# Nanobody mutations against a DUF952 domain-containing protein

The starting design was a 116-residue nanobody (VHH) directed at a DUF952 domain-containing protein from *Lacihabitans soyangensis*, whose sequence here may represent a single domain.

Target sequence: MISLQMQWWLTTINSKMLYHVVKETHWNTFKKSNLYFSETFDTENFIHLSEASQIKGVLKRYYKNQNNLLILCIEKEKLTSDLIYEKATNNDYFPHLYGGLNINAISKIIKGTYLELIDIEL

Starting nanobody: EVQLVESGGGLVQAGGSLRLSCAASGSTSGINAMGWYRQAPGKQRVVVASILNNGRTSYSNSVKGRFTISRDNAKNTVYLQMNSLKPEDTAVYYCWLYKKGGKLYWGQGTQVTVSS

In silico complex, binder last:
């Protein structure tokens, strides 16, 4: 029998999804391959990922009033590149993926405009 | 254009070792990452290992501790040392190369068969 505390722990681990916002035009360059690299990977050496609670801020800071946006919904446990949480500008920790994003880790893709996505429940 | 030529596949008994090689030729400036996929019969292609330009390596959980990726930058060649092979490692192994500017290439693959 799993204790109530262990059930919370197992539920939290199993519910861990990560997210990535990208323009559809950039995604289209990679959608038929097995790996995705973000627009900023060539300069940063990592793909910027987000927890569910961080997505609204990412959209507001970088994607305001844009159309044809995608949110890639990512199963954390399926990622093959190193995932490291690092401080960003506002002292928040963001998951940085140091390598390509293996596309088989993406379980769902949500398309919309900024206005359609800004209040999405993930 | 970039051409990738894999070698080193074959038939091996469980517990054995193989070393795969992949040589890149053609327009090889701006290589940012190289690595390996595999595809088993009836399964999705999965990333096995990667090596970035700065030397950082990454592995899928199924191969960590058994496989080692390495790179010879002078030869534009990536290697995959595969130790302690298991039947579930049986697959076609594809070399891939990410070139700066969103260009991803892969080869035709090399078969690895691990018998029990």
């Amino acid at each position: 029998m799993i204790s109530l505390q262990m059930q919370w722990w197992l539920t939290t681990i199993n519910s861990k999804m990560l997210y990535h916002v990208v323009k559809e035009t950039h995604w289209n360059t990679f959608k038929k391959s097995n790996l995705y690299f973000s627009e900023t990977f060539d300069t940063e050496n990592f793909i910027h990922l987000s927890e569910a609670s961080q997505i609204k801020g990412v959209l507001k800071r970088y994607y305001k009033n844009q159309n044809n946006l995608l949110i890639l919904c990512i199963e954390k446990e399926k990622l093959t590149s190193d995932l490291i949480y690092e401080k960003a500008t506002n002292n928040d920790y963001f998951p940085h993926l140091y390598g390509g994003l293996n596309i088989n880790a993406i379980s769902k893709i949500i398309k919309g405009t900024y206005l359609e996505l800004i209040d999405i429940e993930l | 254009e970039v051409q990738l030529v894999e070698s080193g596949g074959g038939l091996v008994q469980a517990g054995g070792s193989l070393r795969l090689s992949c040589a890149a030729s053609g327009s090889t400036s701006g290589i940012n990452a190289m690595g390996w996929y595999r595809q088993a019969p009836g399964k999705q292609r999965v990333v096995v290992a990667s090596i970035l330009n700065n030397g950082r390596t990454s592995y899928s959980n199924s191969v960590k501790g058994r496989f080692t990726i390495s790179r010879d930058n002078a030869k534009n060649t990536v290697y995959l040392q595969m130790n302690s092979l298991k039947p579930e490692d049986t697959a076609v192994y594809y070399c891939w190369l990410y070139k700066k500017g969103g260009k991803l290439y892969w080869g035709q693959g090399t078969q690895v068969t691990v018998s029990s």

All structures and binding effects were computed rather than measured, and may be mistaken. Numbering is sequential along each chain, not by an antibody scheme.

The nanobody's CDR3 lay against the target's Phe30, Leu35, Phe37, Phe41 and Asp42, with CDR1 also reaching the last two. CDR2 met the target loops around Asp82 and Gly99, while framework residues covered the target's Ser33 to Leu35. Each candidate was made from the current lead, initially this design, and compared with it. Mutated positions always belong to the nanobody.

## Glutamate in place of Tyr98

In CDR3, Tyr98 rested against the target's Phe30, Phe37, Phe41 and Asp42, and hydrogen-bonded to that aspartate. The candidate ranked far worse, with no reliable binding arrangement. Glutamate probably suited the site poorly, removing a ring from an aromatic cluster and bringing negative charge beside an acid.

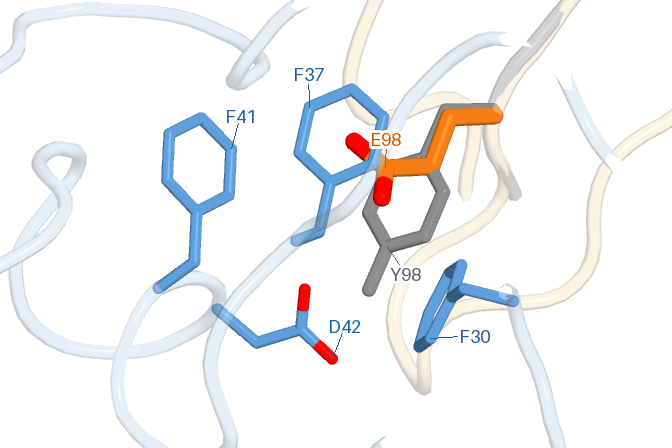
Glutamate (orange) in place of Tyr98 (gray), overlaid on the earlier pose, with target Phe30, Phe37, Phe41 and Asp42 in blue. Here and below, any dashes link polar atoms that lie close in one sampled model; the text counts only contacts that most of the models share.

## Glycine in place of Leu52 and histidine in place of Arg56

Within CDR2, Leu52 touched the target's Gly99, while Arg56 formed a salt bridge with target Asp82 and lay against target Tyr98. Predicted binding was greatly reduced, and the pose became uncertain. Either mutation could have been responsible: glycine offers no side chain, and histidine is shorter than arginine and usually uncharged.

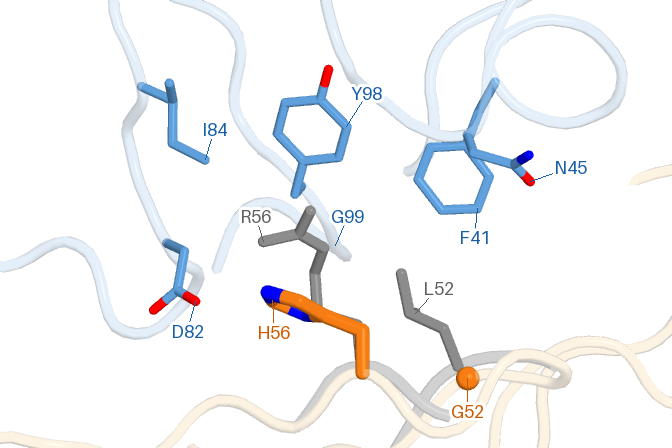
Glycine and histidine in place of Leu52 and Arg56, overlaid on the earlier pose, near target Asp82, Tyr98 and Gly99.

## Lysine in place of Ser50 and valine in place of Leu104

Ser50 in CDR2 grazed the target's Ser81, and Leu104 in CDR3 brushed target Ser33, Leu35 and Phe37. This pair ranked far worse and could not be placed reliably. Such light contacts hardly explain the loss, although a long, charged lysine may have lacked room.

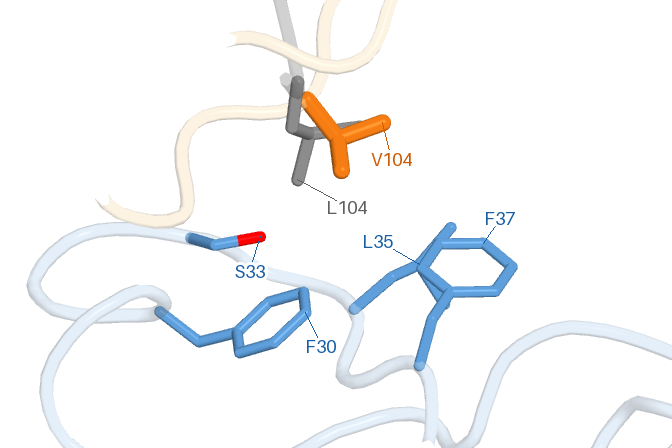
Valine in place of Leu104, with target Phe30, Ser33, Leu35 and Phe37.

## Glycine in place of Ser50 and alanine in place of Gly102

Both original residues made marginal contacts, Ser50 with target Ser81 and Gly102, in CDR3, with target Phe30 and Asp42. Predicted binding was reduced. Ala102 settled against target Phe30, while Gly50 kept no consistent contact. Losing the serine may have loosened CDR2, outweighing any benefit from the added methyl group.

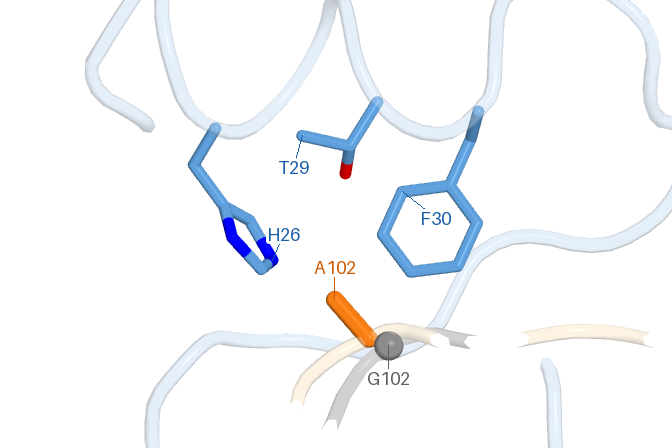
Alanine in place of Gly102, with target His26, Thr29 and Phe30.

## Methionine in place of Tyr98 and arginine in place of Lys100

Tyr98 occupied the target's phenylalanine cluster, and both it and Lys100 contacted target Asp42. The result was a far worse ranking and no dependable pose. Arginine preserved the positive charge, so the missing ring and hydroxyl were the likelier cause, though the mutations were not separated.

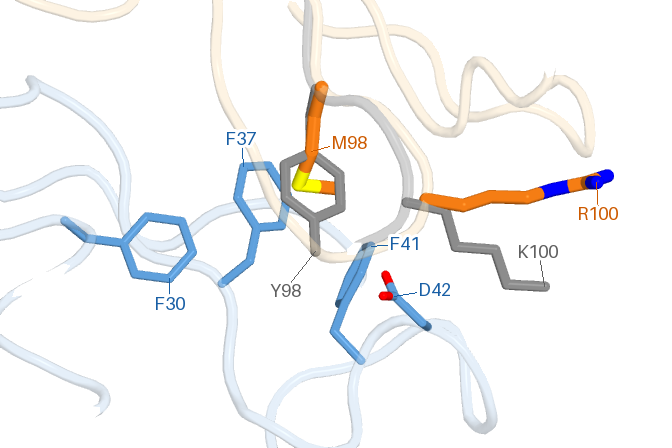
Methionine and arginine in place of Tyr98 and Lys100, overlaid on the earlier pose, with target Phe30, Phe37, Phe41 and Asp42.

## Leucine in place of Asn32

Asn32 in CDR1 lay against target Phe41 and hydrogen-bonded to target Asp42. Predicted binding improved, and this candidate became the current lead. Leu32 touched both residues without the hydrogen bond, while the nanobody's Tyr98 lost its packing against the aspartate but remained hydrogen-bonded to it. Nonpolar cover for the phenylalanine was apparently worth more than the amide's bond.

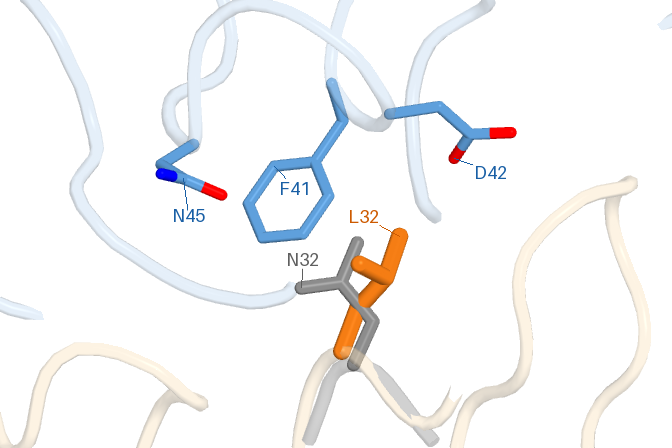
Leucine in place of Asn32, with target Phe41, Asp42 and Asn45.

## Alanine in place of Leu52 and proline in place of Ser58

Leu52 covered target Gly99. Ser58, also in CDR2, touched target Ser81 and hydrogen-bonded to the backbone and side chain of target Asp82. The candidate ranked far worse, its position unresolved. Proline cannot donate hydrogen bonds and may have distorted the backbone, while alanine may have left a gap.

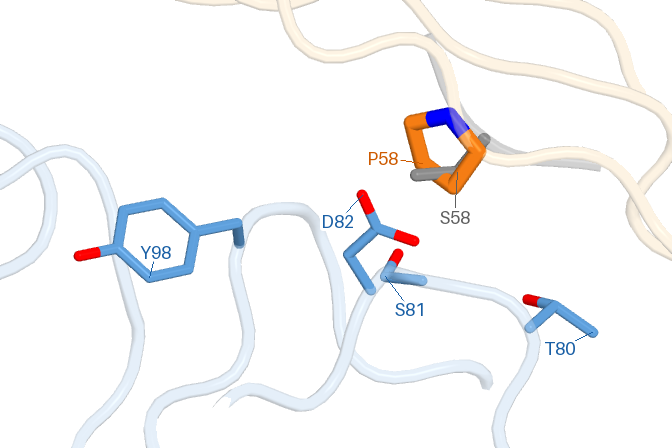
Proline in place of Ser58, with target Thr80, Ser81, Asp82 and Tyr98.

## Threonine in place of Ser50 and proline in place of Gly102

Ser50 skimmed target Ser81, and Gly102 lay at the edge of target Thr29, Phe30 and Asp42. Predicted binding fell sharply, and neither replacement held a lasting contact. The nanobody's Ala33 reached target Phe37, but Arg56 lost its salt bridge, and Tyr98 and Gly101 lost their hydrogen bonds to target Asp42. Proline may have reshaped CDR3, or threonine disturbed CDR2.

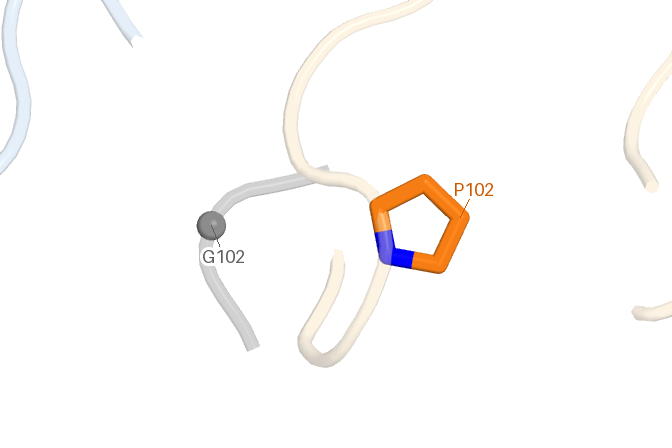
Proline in place of Gly102, with the earlier nanobody overlaid on the new pose and no target residue close enough to draw.

## Methionine in place of Leu104

Leu104 now rested on target Leu35. With methionine, the design ranked worse. Met104 extended to target Phe30 and Phe37 as well, and the nanobody's Ala33 also met that Phe37. The added contacts did not explain the decline, though a more flexible side chain may have cost more to hold still.

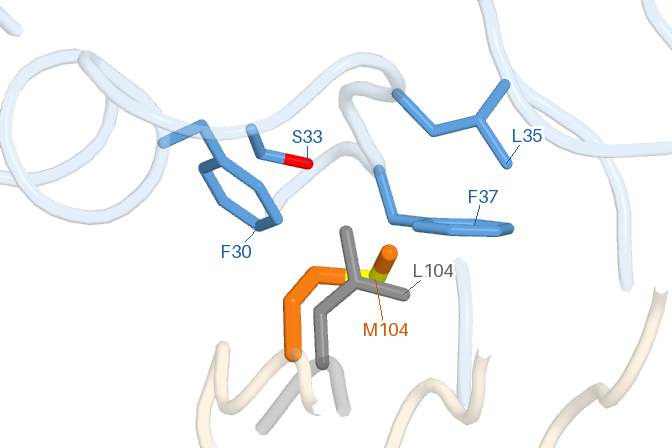
Methionine in place of Leu104, with target Phe30, Ser33, Leu35 and Phe37.

## Threonine in place of Leu32 and isoleucine in place of Arg56

Leu32 contacted target Phe41 and Asp42, while Arg56 paired with target Asp82 and touched target Tyr98. A large reduction in predicted binding followed, with no trustworthy pose. Isoleucine cannot form a salt bridge and threonine offers less nonpolar surface, so both sites may have suffered.

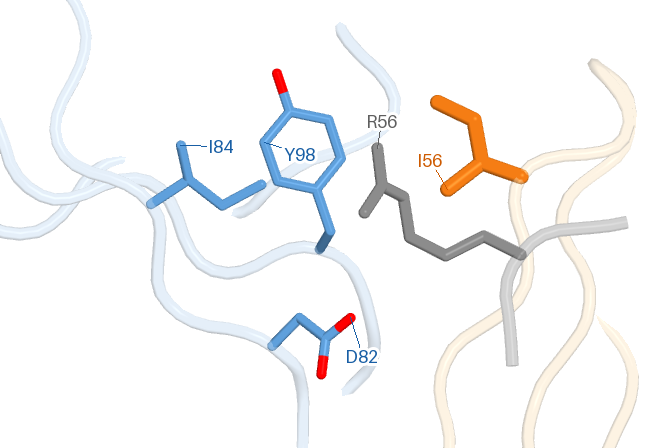
Isoleucine in place of Arg56, with target Asp82, Ile84 and Tyr98.

## Phenylalanine in place of Trp96 and serine in place of Gly101

In CDR3, Trp96 spanned target Leu35 and Phe37, and the Gly101 backbone hydrogen-bonded to target Asp42. This combination ranked far worse and yielded no convincing complex. The smaller ring may have underfilled the hydrophobic patch, or serine may have disfavored a turn that glycine allowed.

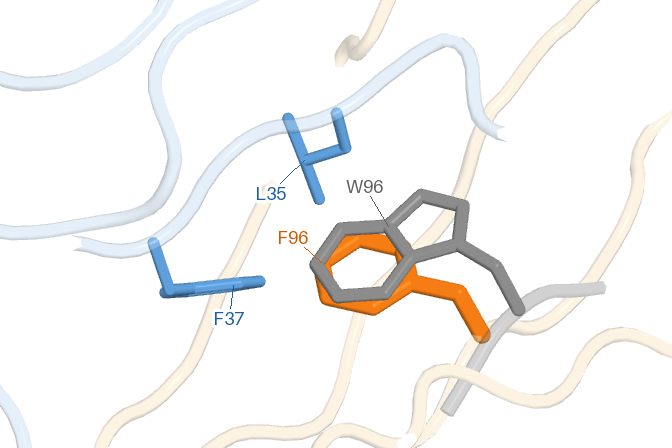
Phenylalanine in place of Trp96, with target Leu35 and Phe37.

## Serine in place of Asn53 and threonine in place of Lys103

Asn53 in CDR2 only brushed target Asn45, and Lys103 in CDR3 had no regular partner. Predicted binding was reduced. Both replacements stayed similarly peripheral, while the nanobody's Ala33 gained contact with target Phe37 and Arg45 gained a backbone hydrogen bond with target Asn34. These contacts left the decline unexplained.

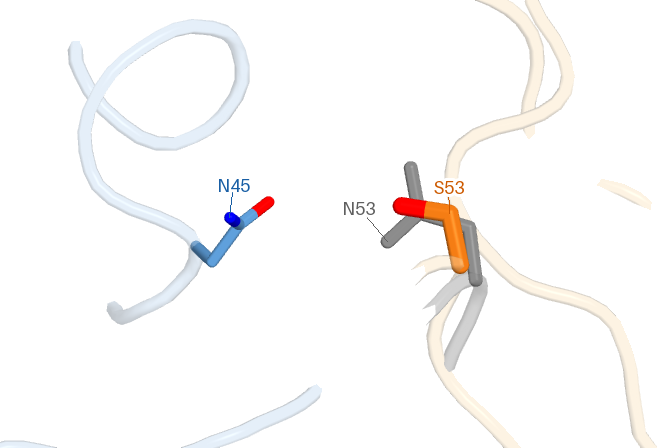
Serine in place of Asn53, with target Asn45.

## Aspartate in place of Asn53 and alanine in place of Gly102

Asn53 sat at the fringe of target Asn45, and Gly102 at that of target Thr29, Phe30 and Asp42. The candidate ranked better and was carried forward with both mutations. Asp53 remained marginal, whereas Ala102 rested against target Phe30. That nonpolar contact plausibly helped, but it had also appeared in the worse-ranked Gly50 candidate, so alanine alone could not be credited.

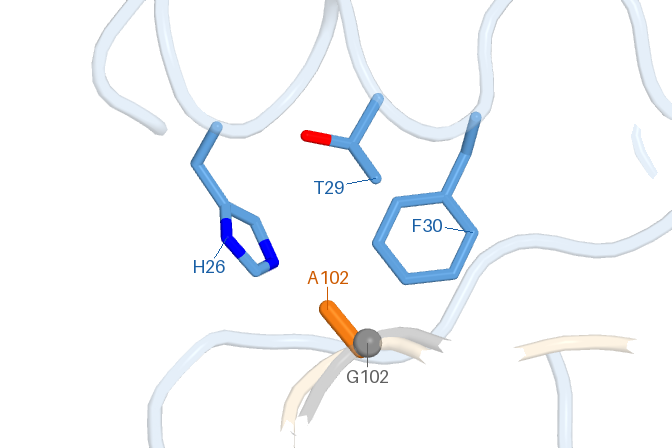
Alanine in place of Gly102, with target His26, Thr29 and Phe30.

## Leucine in place of Lys103 and methionine in place of Leu104

Lys103 made no persistent contact, and Leu104 touched target Leu35. Predicted binding was essentially unchanged, so the current lead was retained. Leu103 found no partner, Met104 again added target Phe30 and Phe37, and the nanobody's Trp106 lost contact with target Asn34. Gains and losses may have cancelled.

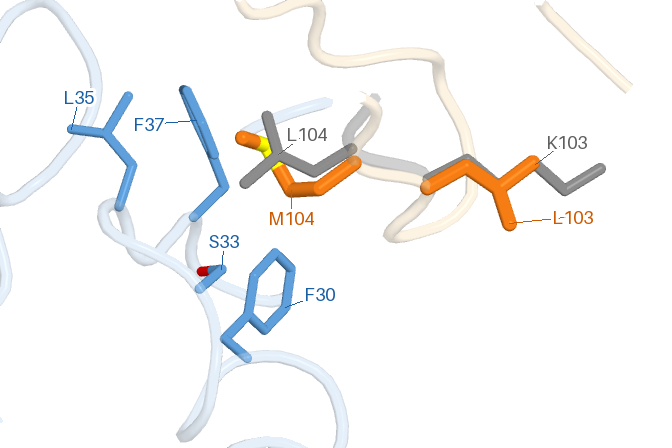
Leucine and methionine in place of Lys103 and Leu104, with target Phe30, Ser33, Leu35 and Phe37.

## Tyrosine in place of Asn54 and phenylalanine in place of Tyr59

These CDR2 residues made faint contacts, Asn54 with target Asn45 and Tyr59 with target Thr80. Together the mutations improved predicted binding, giving a new current lead. Tyr54 lay firmly against target Asn45, while Phe59 stayed peripheral. The larger ring at position 54 probably extended the interface, although it was not tested alone.

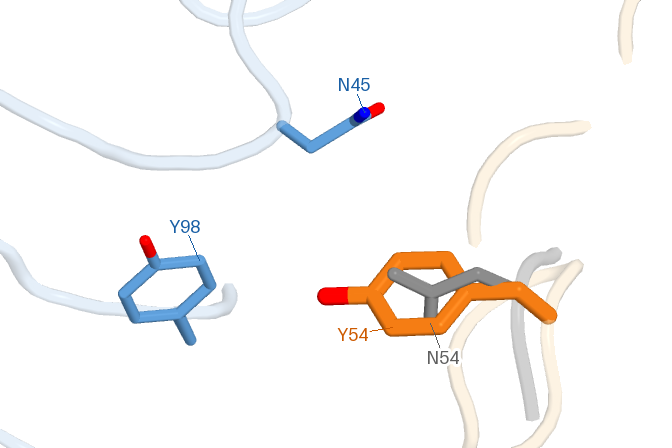
Tyrosine in place of Asn54, with target Asn45 and Tyr98.

## Phenylalanine in place of Leu104

Leu104 by now contacted target Phe30 and Leu35. The mutation ranked worse. Phe104 kept target Leu35 but exchanged Phe30 for Ser33 and Phe37. In the framework, Trp106 shifted from target Asn34 to Ser33, Arg45 hydrogen-bonded to target Asn34, and Val47 reached target Leu35. The rigid ring may have fitted less comfortably, despite these additions.

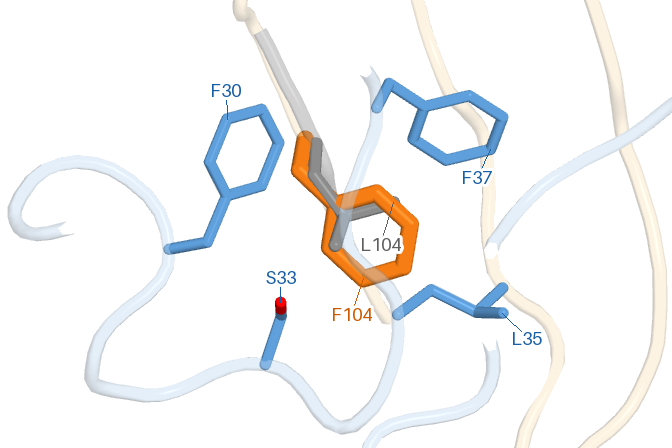
Phenylalanine in place of Leu104, with target Phe30, Ser33, Leu35 and Phe37.

## The final design

The best design carried Leu32, Asp53, Tyr54, Phe59 and Ala102. It ranked far better than the start, and its interface was predicted with confidence.

Final nanobody: EVQLVESGGGLVQAGGSLRLSCAASGSTSGILAMGWYRQAPGKQRVVVASILDYGRTSFSNSVKGRFTISRDNAKNTVYLQMNSLKPEDTAVYYCWLYKKGAKLYWGQGTQVTVSS

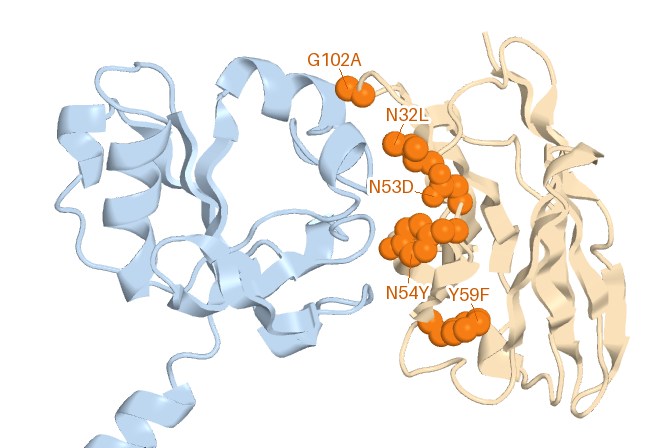
The final complex, with the target pale blue, the nanobody pale orange and mutated side chains as orange spheres.

## What the predictions favored

The target's Phe30, Leu35, Phe37 and Phe41 favored aromatic and nonpolar partners: the nanobody's Tyr98 and Trp96, flanked by Leu32, Ala33, Ala102 and Leu104. Target Asp42 took hydrogen bonds from the Tyr98 side chain and Gly101 backbone, and target Asp82 paired with positively charged Arg56. Leu52 and Tyr54 covered target Gly99 and Asn45, while framework Tyr37, Arg45 and Trp106 gathered around target Asn34.

The predictions argued most directly against an acid at nanobody position 98, and against methionine or phenylalanine at 104, where broader contact brought no gain. Replacing Ser50 or Arg56, shrinking Leu52 or Trp96, and introducing proline at 58 or 102 also fared poorly, though only in paired mutations. Overall, they favored preserving the aromatic core and both aspartate contacts while adding nonpolar surface at the rim.